Interviewer: The target is an MSP domain-containing protein from Paramecium.

Target sequence: MQLCPQVDDNEPIVLGNVSEEWQFFLEAWKHIPIKYYSLQVGSGITTNRRLLYINPKREGVSYQIKTNMPHLISIKNNSLILSKDEGMYVKFTITPPSTPCKINVKFVIEDIITQLPVEGIEMEINVKNF

Starting binder sequence: QSDAEEFERLAAELARRFPSESPGYIVEDDEEEAEAERQAALGLRRLGVPFLIDESSPAEERALFQALVRVARRMQ

This is the structural model for those sequences.
Amino acid sequence: MQLCPQVDDNEPIVLGNVSEEWQFFLEAWKHIPIKYYSLQVGSGITTNRRLLYINPKREGVSYQIKTNMPHLISIKNNSLILSKDEGMYVKFTITPPSTPCKINVKFVIEDIITQLPVEGIEMEINVKNF
Amino acid sequence: QSDAEEFERLAAELARRFPSESPGYIVEDDEEEAEAERQAALGLRRLGVPFLIDESSPAEERALFQALVRVARRMQ
Repeated sequence: MQLCPQVDDNEPIVLGNVSEEWQFFLEAWKHIPIKYYSLQVGSGITTNRRLLYINPKREGVSYQIKTNMPHLISIKNNSLILSKDEGMYVKFTITPPSTPCKINVKFVIEDIITQLPVEGIEMEINVKNF
Repeated sequence: QSDAEEFERLAAELARRFPSESPGYIVEDDEEEAEAERQAALGLRRLGVPFLIDESSPAEERALFQALVRVARRMQ
């Protein structure tokens, strides 16, 4: 019997090989505002989403977007250049497993210039049979 | 009634019926609606009306937002 890695919705899949970037990501999560979303997707069905991100700063900022589950979530545009009060879409593809389940995915949004996290997104993905 | 007045009326109704603390919007990626939806969301922000709409949002809340989107489309 082949042992599979344990998967935790709130942690990287391969903990023993977590890069320094992912350890920074996990620590940053404790200190930034978190916005929560809930989605429903069909099991085994690749689907596309757009998420409107509205600049929380009072100035123009270039943002970088990262996820803790890059095998499940493919971000089409990893960066946004936003003026004051501007909002633009983060577009991504979800490739869910073929078995119904619930998966919690994290995104972190960082200021590219300062390399500091600004905001987190926690997304509950409900994988269902339709 | 002008489109701007209609937008403000609908925005007030959304805020009254579905209060929220911060703006958020996520939906299936449909290119035809994306710009009108962005404009409606930015309009709500300019009016100081927070909203949170995802796939678990009540159907009536989503319908109100879509009415705002239709008004925003006419204002383009």

Designer: All structures and binding effects here are computed predictions, not laboratory measurements.

Interviewer: The first trial changes the binder's arginine 38 to lysine and glutamate 55 to methionine. What happens?

Designer: The pair is predicted to be very harmful. Arg38, in helix 2, rests against the target's Leu52, Met88 and Tyr89 and hydrogen-bonds to its Gly87 backbone. Glu55, in a loop, forms a salt bridge with target Arg49. Lysine is shorter and methionine uncharged, so either could be responsible, but no reliable bound structure emerges.

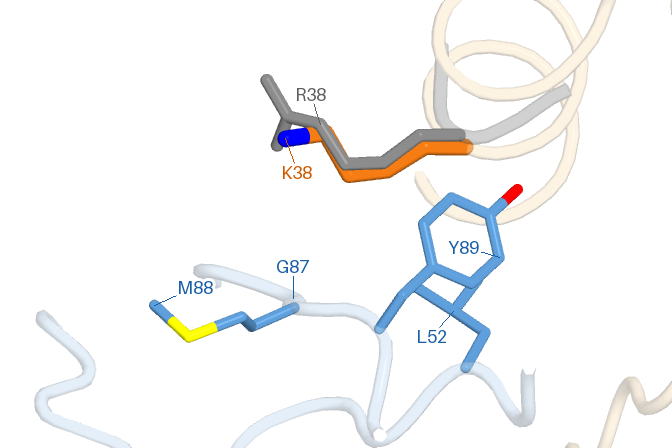
Arginine 38 (gray) to lysine (orange), with target Leu52, Gly87, Met88 and Tyr89 in blue. Throughout, dashed lines are the polar contacts of just the one model drawn; the text goes by what most predictions agree on, which may be fewer bonds.

Interviewer: What about valine 27 to alanine?

Designer: It is expected to help, giving the best design so far. This strand 1 position keeps its backbone hydrogen bond with target Arg50 while losing side-chain packing there. Perhaps a smaller side chain lets the strands pair more comfortably.

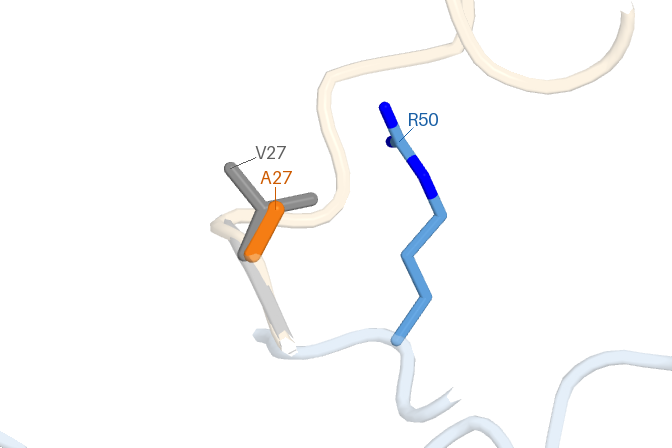
Valine 27 to alanine, beside target Arg50.

Interviewer: And alanine 27 to glycine, glutamate 31 to lysine, phenylalanine 51 to methionine and isoleucine 53 to aspartate?

Designer: Predicted affinity falls sharply, with no dependable placement of the binder. Glycine may loosen strand 1, and lysine reverses the charge that pairs with target Lys91. The binder's Phe51 and Ile53, in strand 2, only graze the target and may matter more for folding.

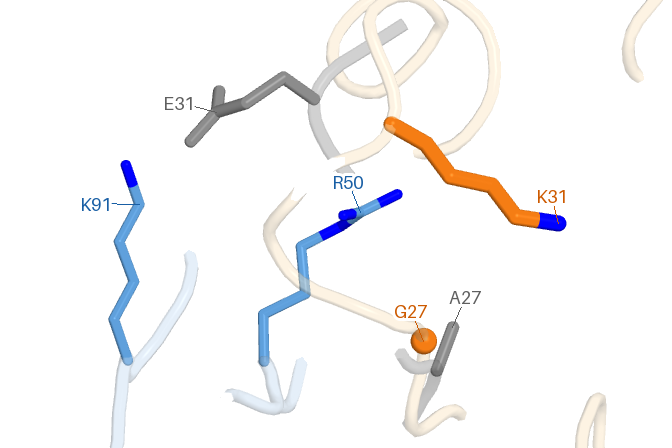
Alanine 27 to glycine and glutamate 31 to lysine, with target Arg50 and Lys91.

Interviewer: How does alanine 27 to leucine fare?

Designer: It is strongly disfavored by the calculation. The backbone bond to target Arg50 survives, but binder Ile26, Glu28 and Asp29 lose packing against target Phe92, Arg49 and Lys91, respectively. Extra bulk seems to disturb the neighbors.

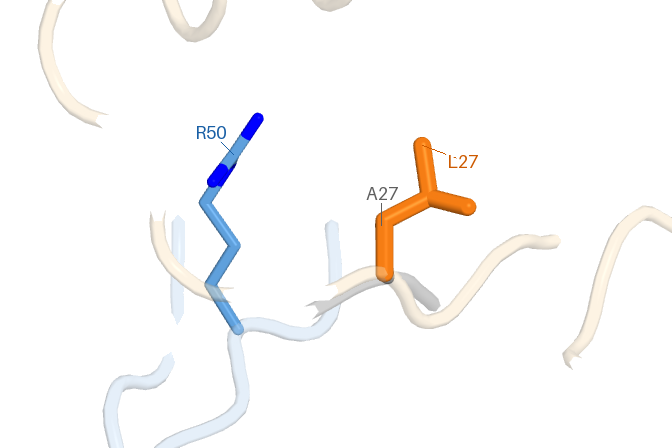
Alanine 27 to leucine, beside target Arg50.

Interviewer: What of isoleucine 26 to leucine with arginine 45 to histidine?

Designer: The predicted effect is positive, and both carry forward. Leu26 keeps the hydrophobic patch of target Tyr37, Leu39, Leu51, Phe92 and Met123, while giving up target Arg49. In helix 2, His45 stays against target Ile54, loses a bond to the target's Asn55 backbone, and replaces a salt bridge to its Asp85 with packing and a hydrogen bond. Either shape may fit better, but their effects cannot be separated.

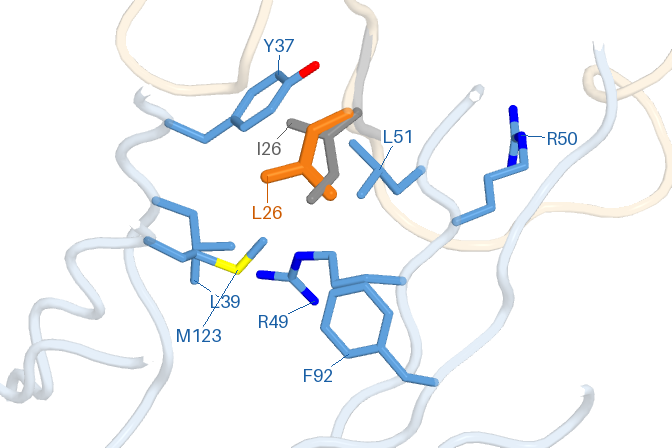
Isoleucine 26 to leucine, among target Tyr37, Leu39, Leu51, Phe92 and Met123.

Interviewer: And leucine 42 to phenylalanine with glutamate 55 to aspartate?

Designer: They are expected to hurt badly. Position 42, in helix 2, shifts from target Ile54 to target Asp85, plausibly a poorer partner for a hydrophobic group. Asp55 keeps the salt bridge to target Arg49 and gains hydrogen bonds, but loses packing against that arginine.

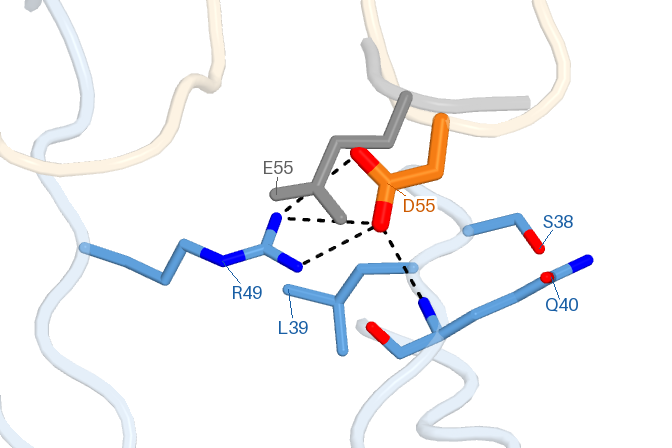
Glutamate 55 to aspartate, with target Ser38, Leu39, Gln40 and Arg49.

Interviewer: What about alanine 27 to valine, glutamate 28 to aspartate, glutamate 31 to methionine and arginine 38 to phenylalanine?

Designer: The predicted effect is strongly negative. Valine undoes an earlier gain, and Phe38 still packs but cannot hydrogen-bond to target Gly87 as arginine does. Asp28 gains a salt bridge to target Arg49, yet the binder's Pro23 and Tyr25 lose contacts.

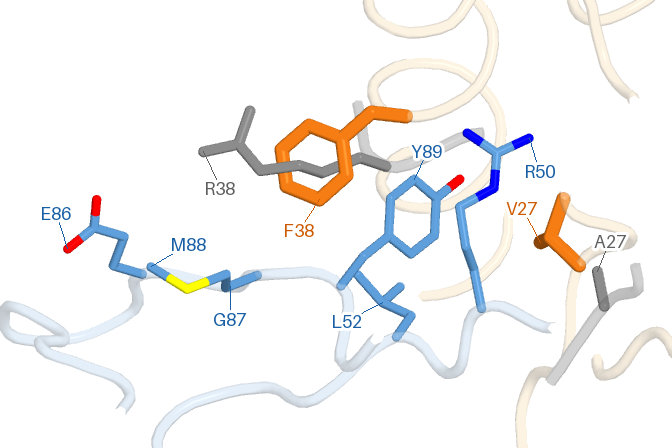
Arginine 38 to phenylalanine and alanine 27 to valine, with target Arg50, Leu52, Gly87 and Tyr89.

Interviewer: And tyrosine 25 to phenylalanine, glutamate 28 to tyrosine, aspartate 29 to serine and aspartate 30 to asparagine?

Designer: This set is predicted to be harmful. Phe25 preserves strand pairing with target Leu52 and adds contacts, but positions 28 to 30 largely release the target's Asn48, Arg49, Arg50 and Lys91. Removing acids beside this basic patch is a likely cause.

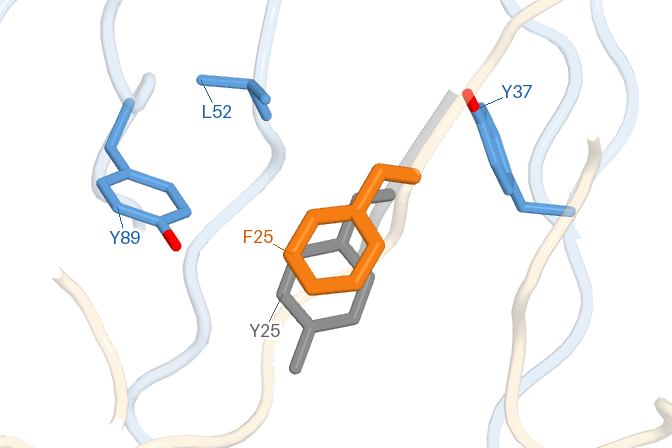
Tyrosine 25 to phenylalanine, with target Tyr37, Leu52 and Tyr89.

Interviewer: What does serine 22 to alanine do?

Designer: It is predicted to be harmless, with no clear gain, so serine stays. Either loop residue only brushes target Lys35, suggesting the hydroxyl contributes little.

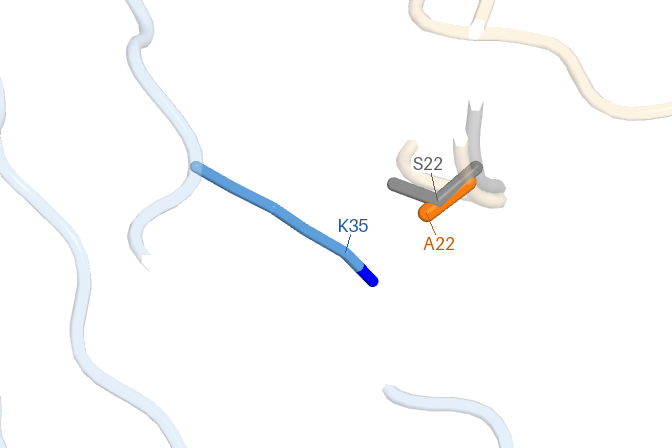
Serine 22 to alanine, near target Lys35.

Interviewer: How about leucine 26 to arginine, alanine 27 to aspartate, glutamate 33 to arginine and glutamate 37 to threonine?

Designer: Predicted affinity falls steeply, and the binder's position becomes uncertain. Arg26 would put charge into the hydrophobic patch, while Thr37, in helix 2, cannot keep glutamate's salt bridge to target Arg50. Both are plausible causes.

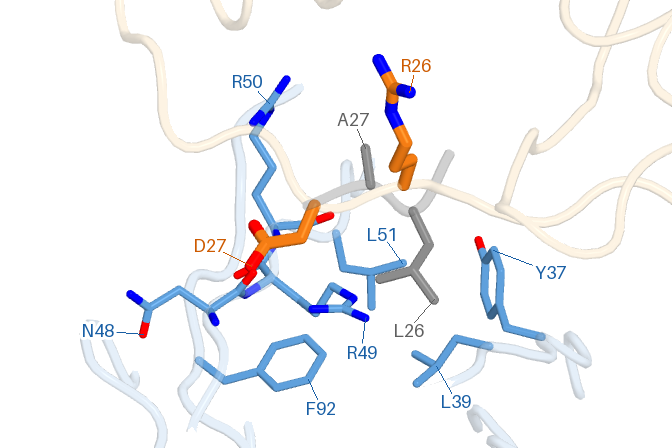
Leucine 26 to arginine and alanine 27 to aspartate, overlaid on the earlier pose, with target Tyr37, Leu39, Arg50 and Phe92.

Interviewer: And serine 22 to glutamate, alanine 27 to tryptophan, glutamate 37 to aspartate and leucine 42 to asparagine?

Designer: The calculation strongly disfavors them and finds no convincing complex. Tryptophan may crowd the paired strands, aspartate may fall short of target Arg50, and asparagine is a polar replacement beside hydrophobic target Ile54.

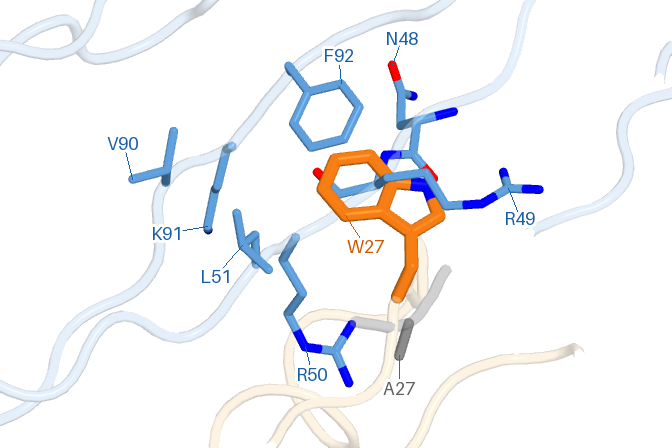
Alanine 27 to tryptophan, overlaid on the earlier pose, near target Arg49, Arg50, Leu51 and Lys91.

Interviewer: What comes of aspartate 30 to glutamate with glutamate 55 to alanine?

Designer: They are expected to hurt greatly. Ala55 loses the packing against target Leu39 and Arg49, along with the salt bridge. Loop position 30 loses its backbone bond to target Arg50. Losing the long acid at 55 may matter more, though it is not isolated.

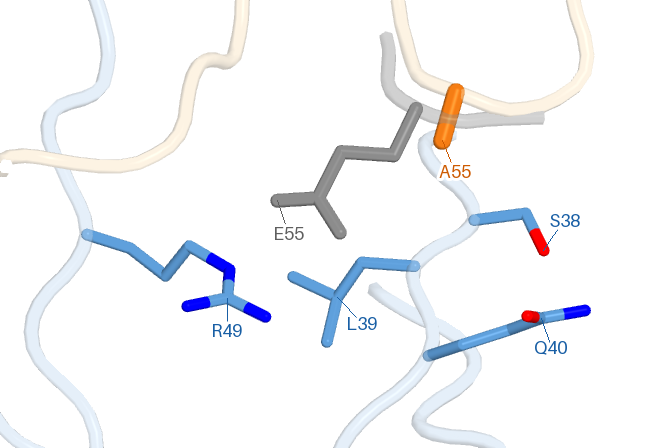
Glutamate 55 to alanine, with target Ser38, Leu39, Gln40 and Arg49.

Interviewer: And glutamate 28 to glutamine, glutamate 37 to asparagine, arginine 38 to tryptophan and leucine 52 to glutamate?

Designer: The predicted effect is heavily negative, leaving no trustworthy structure to inspect. Acids facing target Arg49 and Arg50 disappear, tryptophan may fit poorly beside target Tyr89, and a charge replaces the strand 2 leucine lying against target Tyr37.

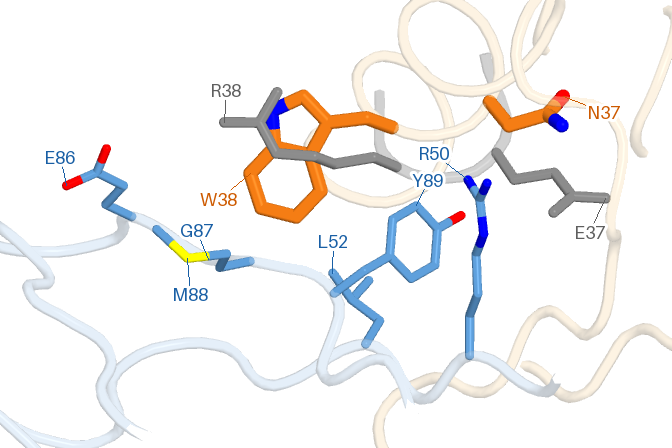
Arginine 38 to tryptophan and glutamate 37 to asparagine, with target Arg50, Leu52, Gly87 and Tyr89.

Interviewer: What about proline 23 to threonine, glutamate 33 to lysine, glutamate 60 to alanine and alanine 67 to arginine?

Designer: Predicted affinity rises, making this the best design so far. Thr23, in a loop, keeps the backbone bond to target Lys35 but loses proline's packing against target Ile54. Position 33 still only skims target Arg50, and positions 60 and 67, in helix 3, make no lasting target contact. The contacts do not explain the gain.

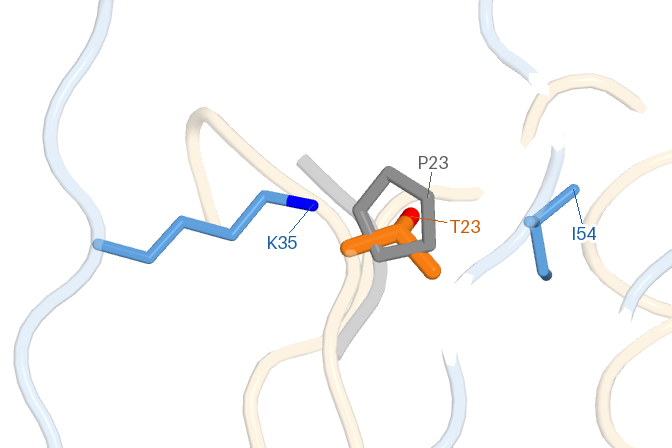
Proline 23 to threonine, with target Lys35 and Ile54.

Interviewer: And aspartate 29 to serine with glutamate 37 to lysine?

Designer: They are predicted to be severely harmful, and no bound arrangement is well supported. Both original acids form salt bridges with target Arg50. Serine removes a negative charge, and lysine probably repels the arginine.

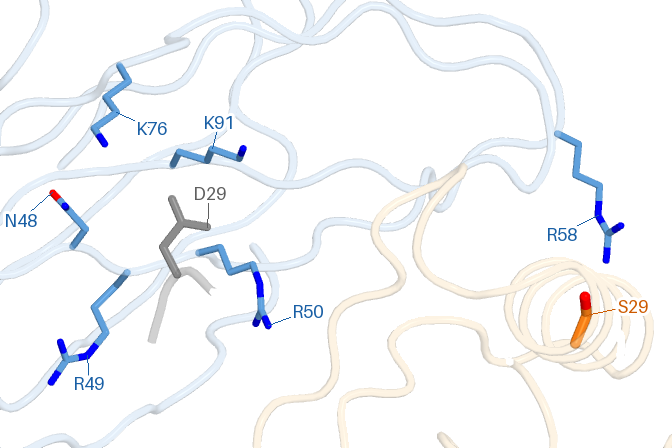
Aspartate 29 to serine, overlaid on the earlier pose, near target Asn48, Arg49, Arg50 and Lys91.

Interviewer: How does alanine 27 to leucine fare in this background?

Designer: Again, predicted affinity falls sharply. The backbone bond to target Arg50 holds and hydrogen bonds appear elsewhere, but binder Glu28 once more loses its packing against target Arg49, consistent with crowding.

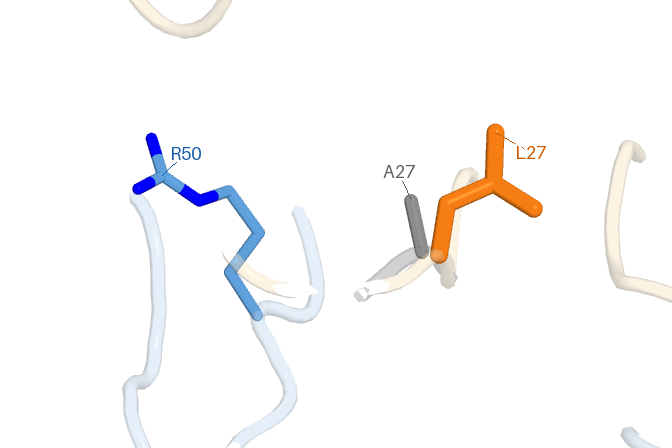
Alanine 27 to leucine, next to target Arg50.

Interviewer: And aspartate 30 to serine?

Designer: The predicted effect is about neutral, so aspartate stays. It scarcely meets target Arg50, while serine bonds to that residue through its backbone. This particular charge appears dispensable.

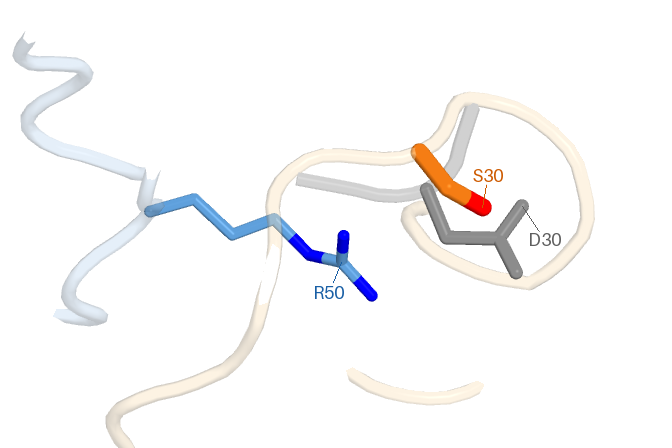
Aspartate 30 to serine, beside target Arg50.

Interviewer: Which design is best overall?

Designer: The one carrying the substitutions to Thr23, Leu26, Ala27, Lys33, His45, Ala60 and Arg67. The calculation favors it far above the start and models its interface confidently.

Final sequence: QSDAEEFERLAAELARRFPSESTGYLAEDDEEKAEAERQAALGLHRLGVPFLIDESSPAAERALFQRLVRVARRMQ

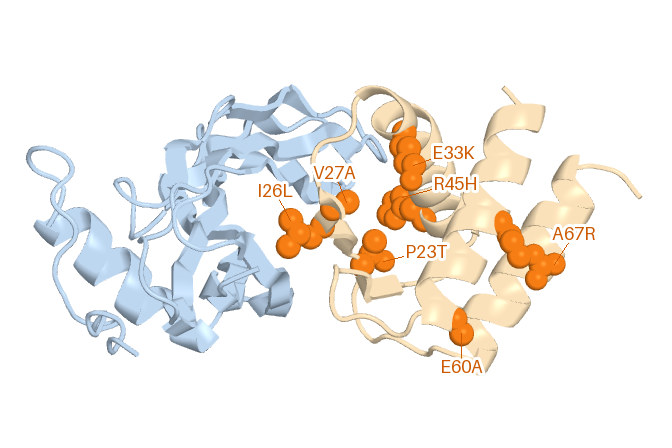
The final complex, with the target pale blue, the binder pale orange and side chains that differ from the start as orange spheres.

Interviewer: What does this target want from a binder?

Designer: The predictions favor a strand at binder positions 25 to 28 that pairs with the backbone of target Arg50 and Leu52, with leucine at 26 for the hydrophobic patch and alanine at 27. They favor acids at 29 and 37 for target Arg50, and glutamate at 28 and 55 beside target Arg49. In helix 2, they favor Arg38 against target Gly87 and Tyr89, Leu42 against target Ile54, and His45 beside target Asp85.

They disfavor bulk at 27, the clearest lesson from single substitutions. Charge at 26, replacing Arg38 and removing the acids at 29, 37 or 55 also look unfavorable, though that evidence comes from combined substitutions. Positions 22 and 30 appear to tolerate small replacements.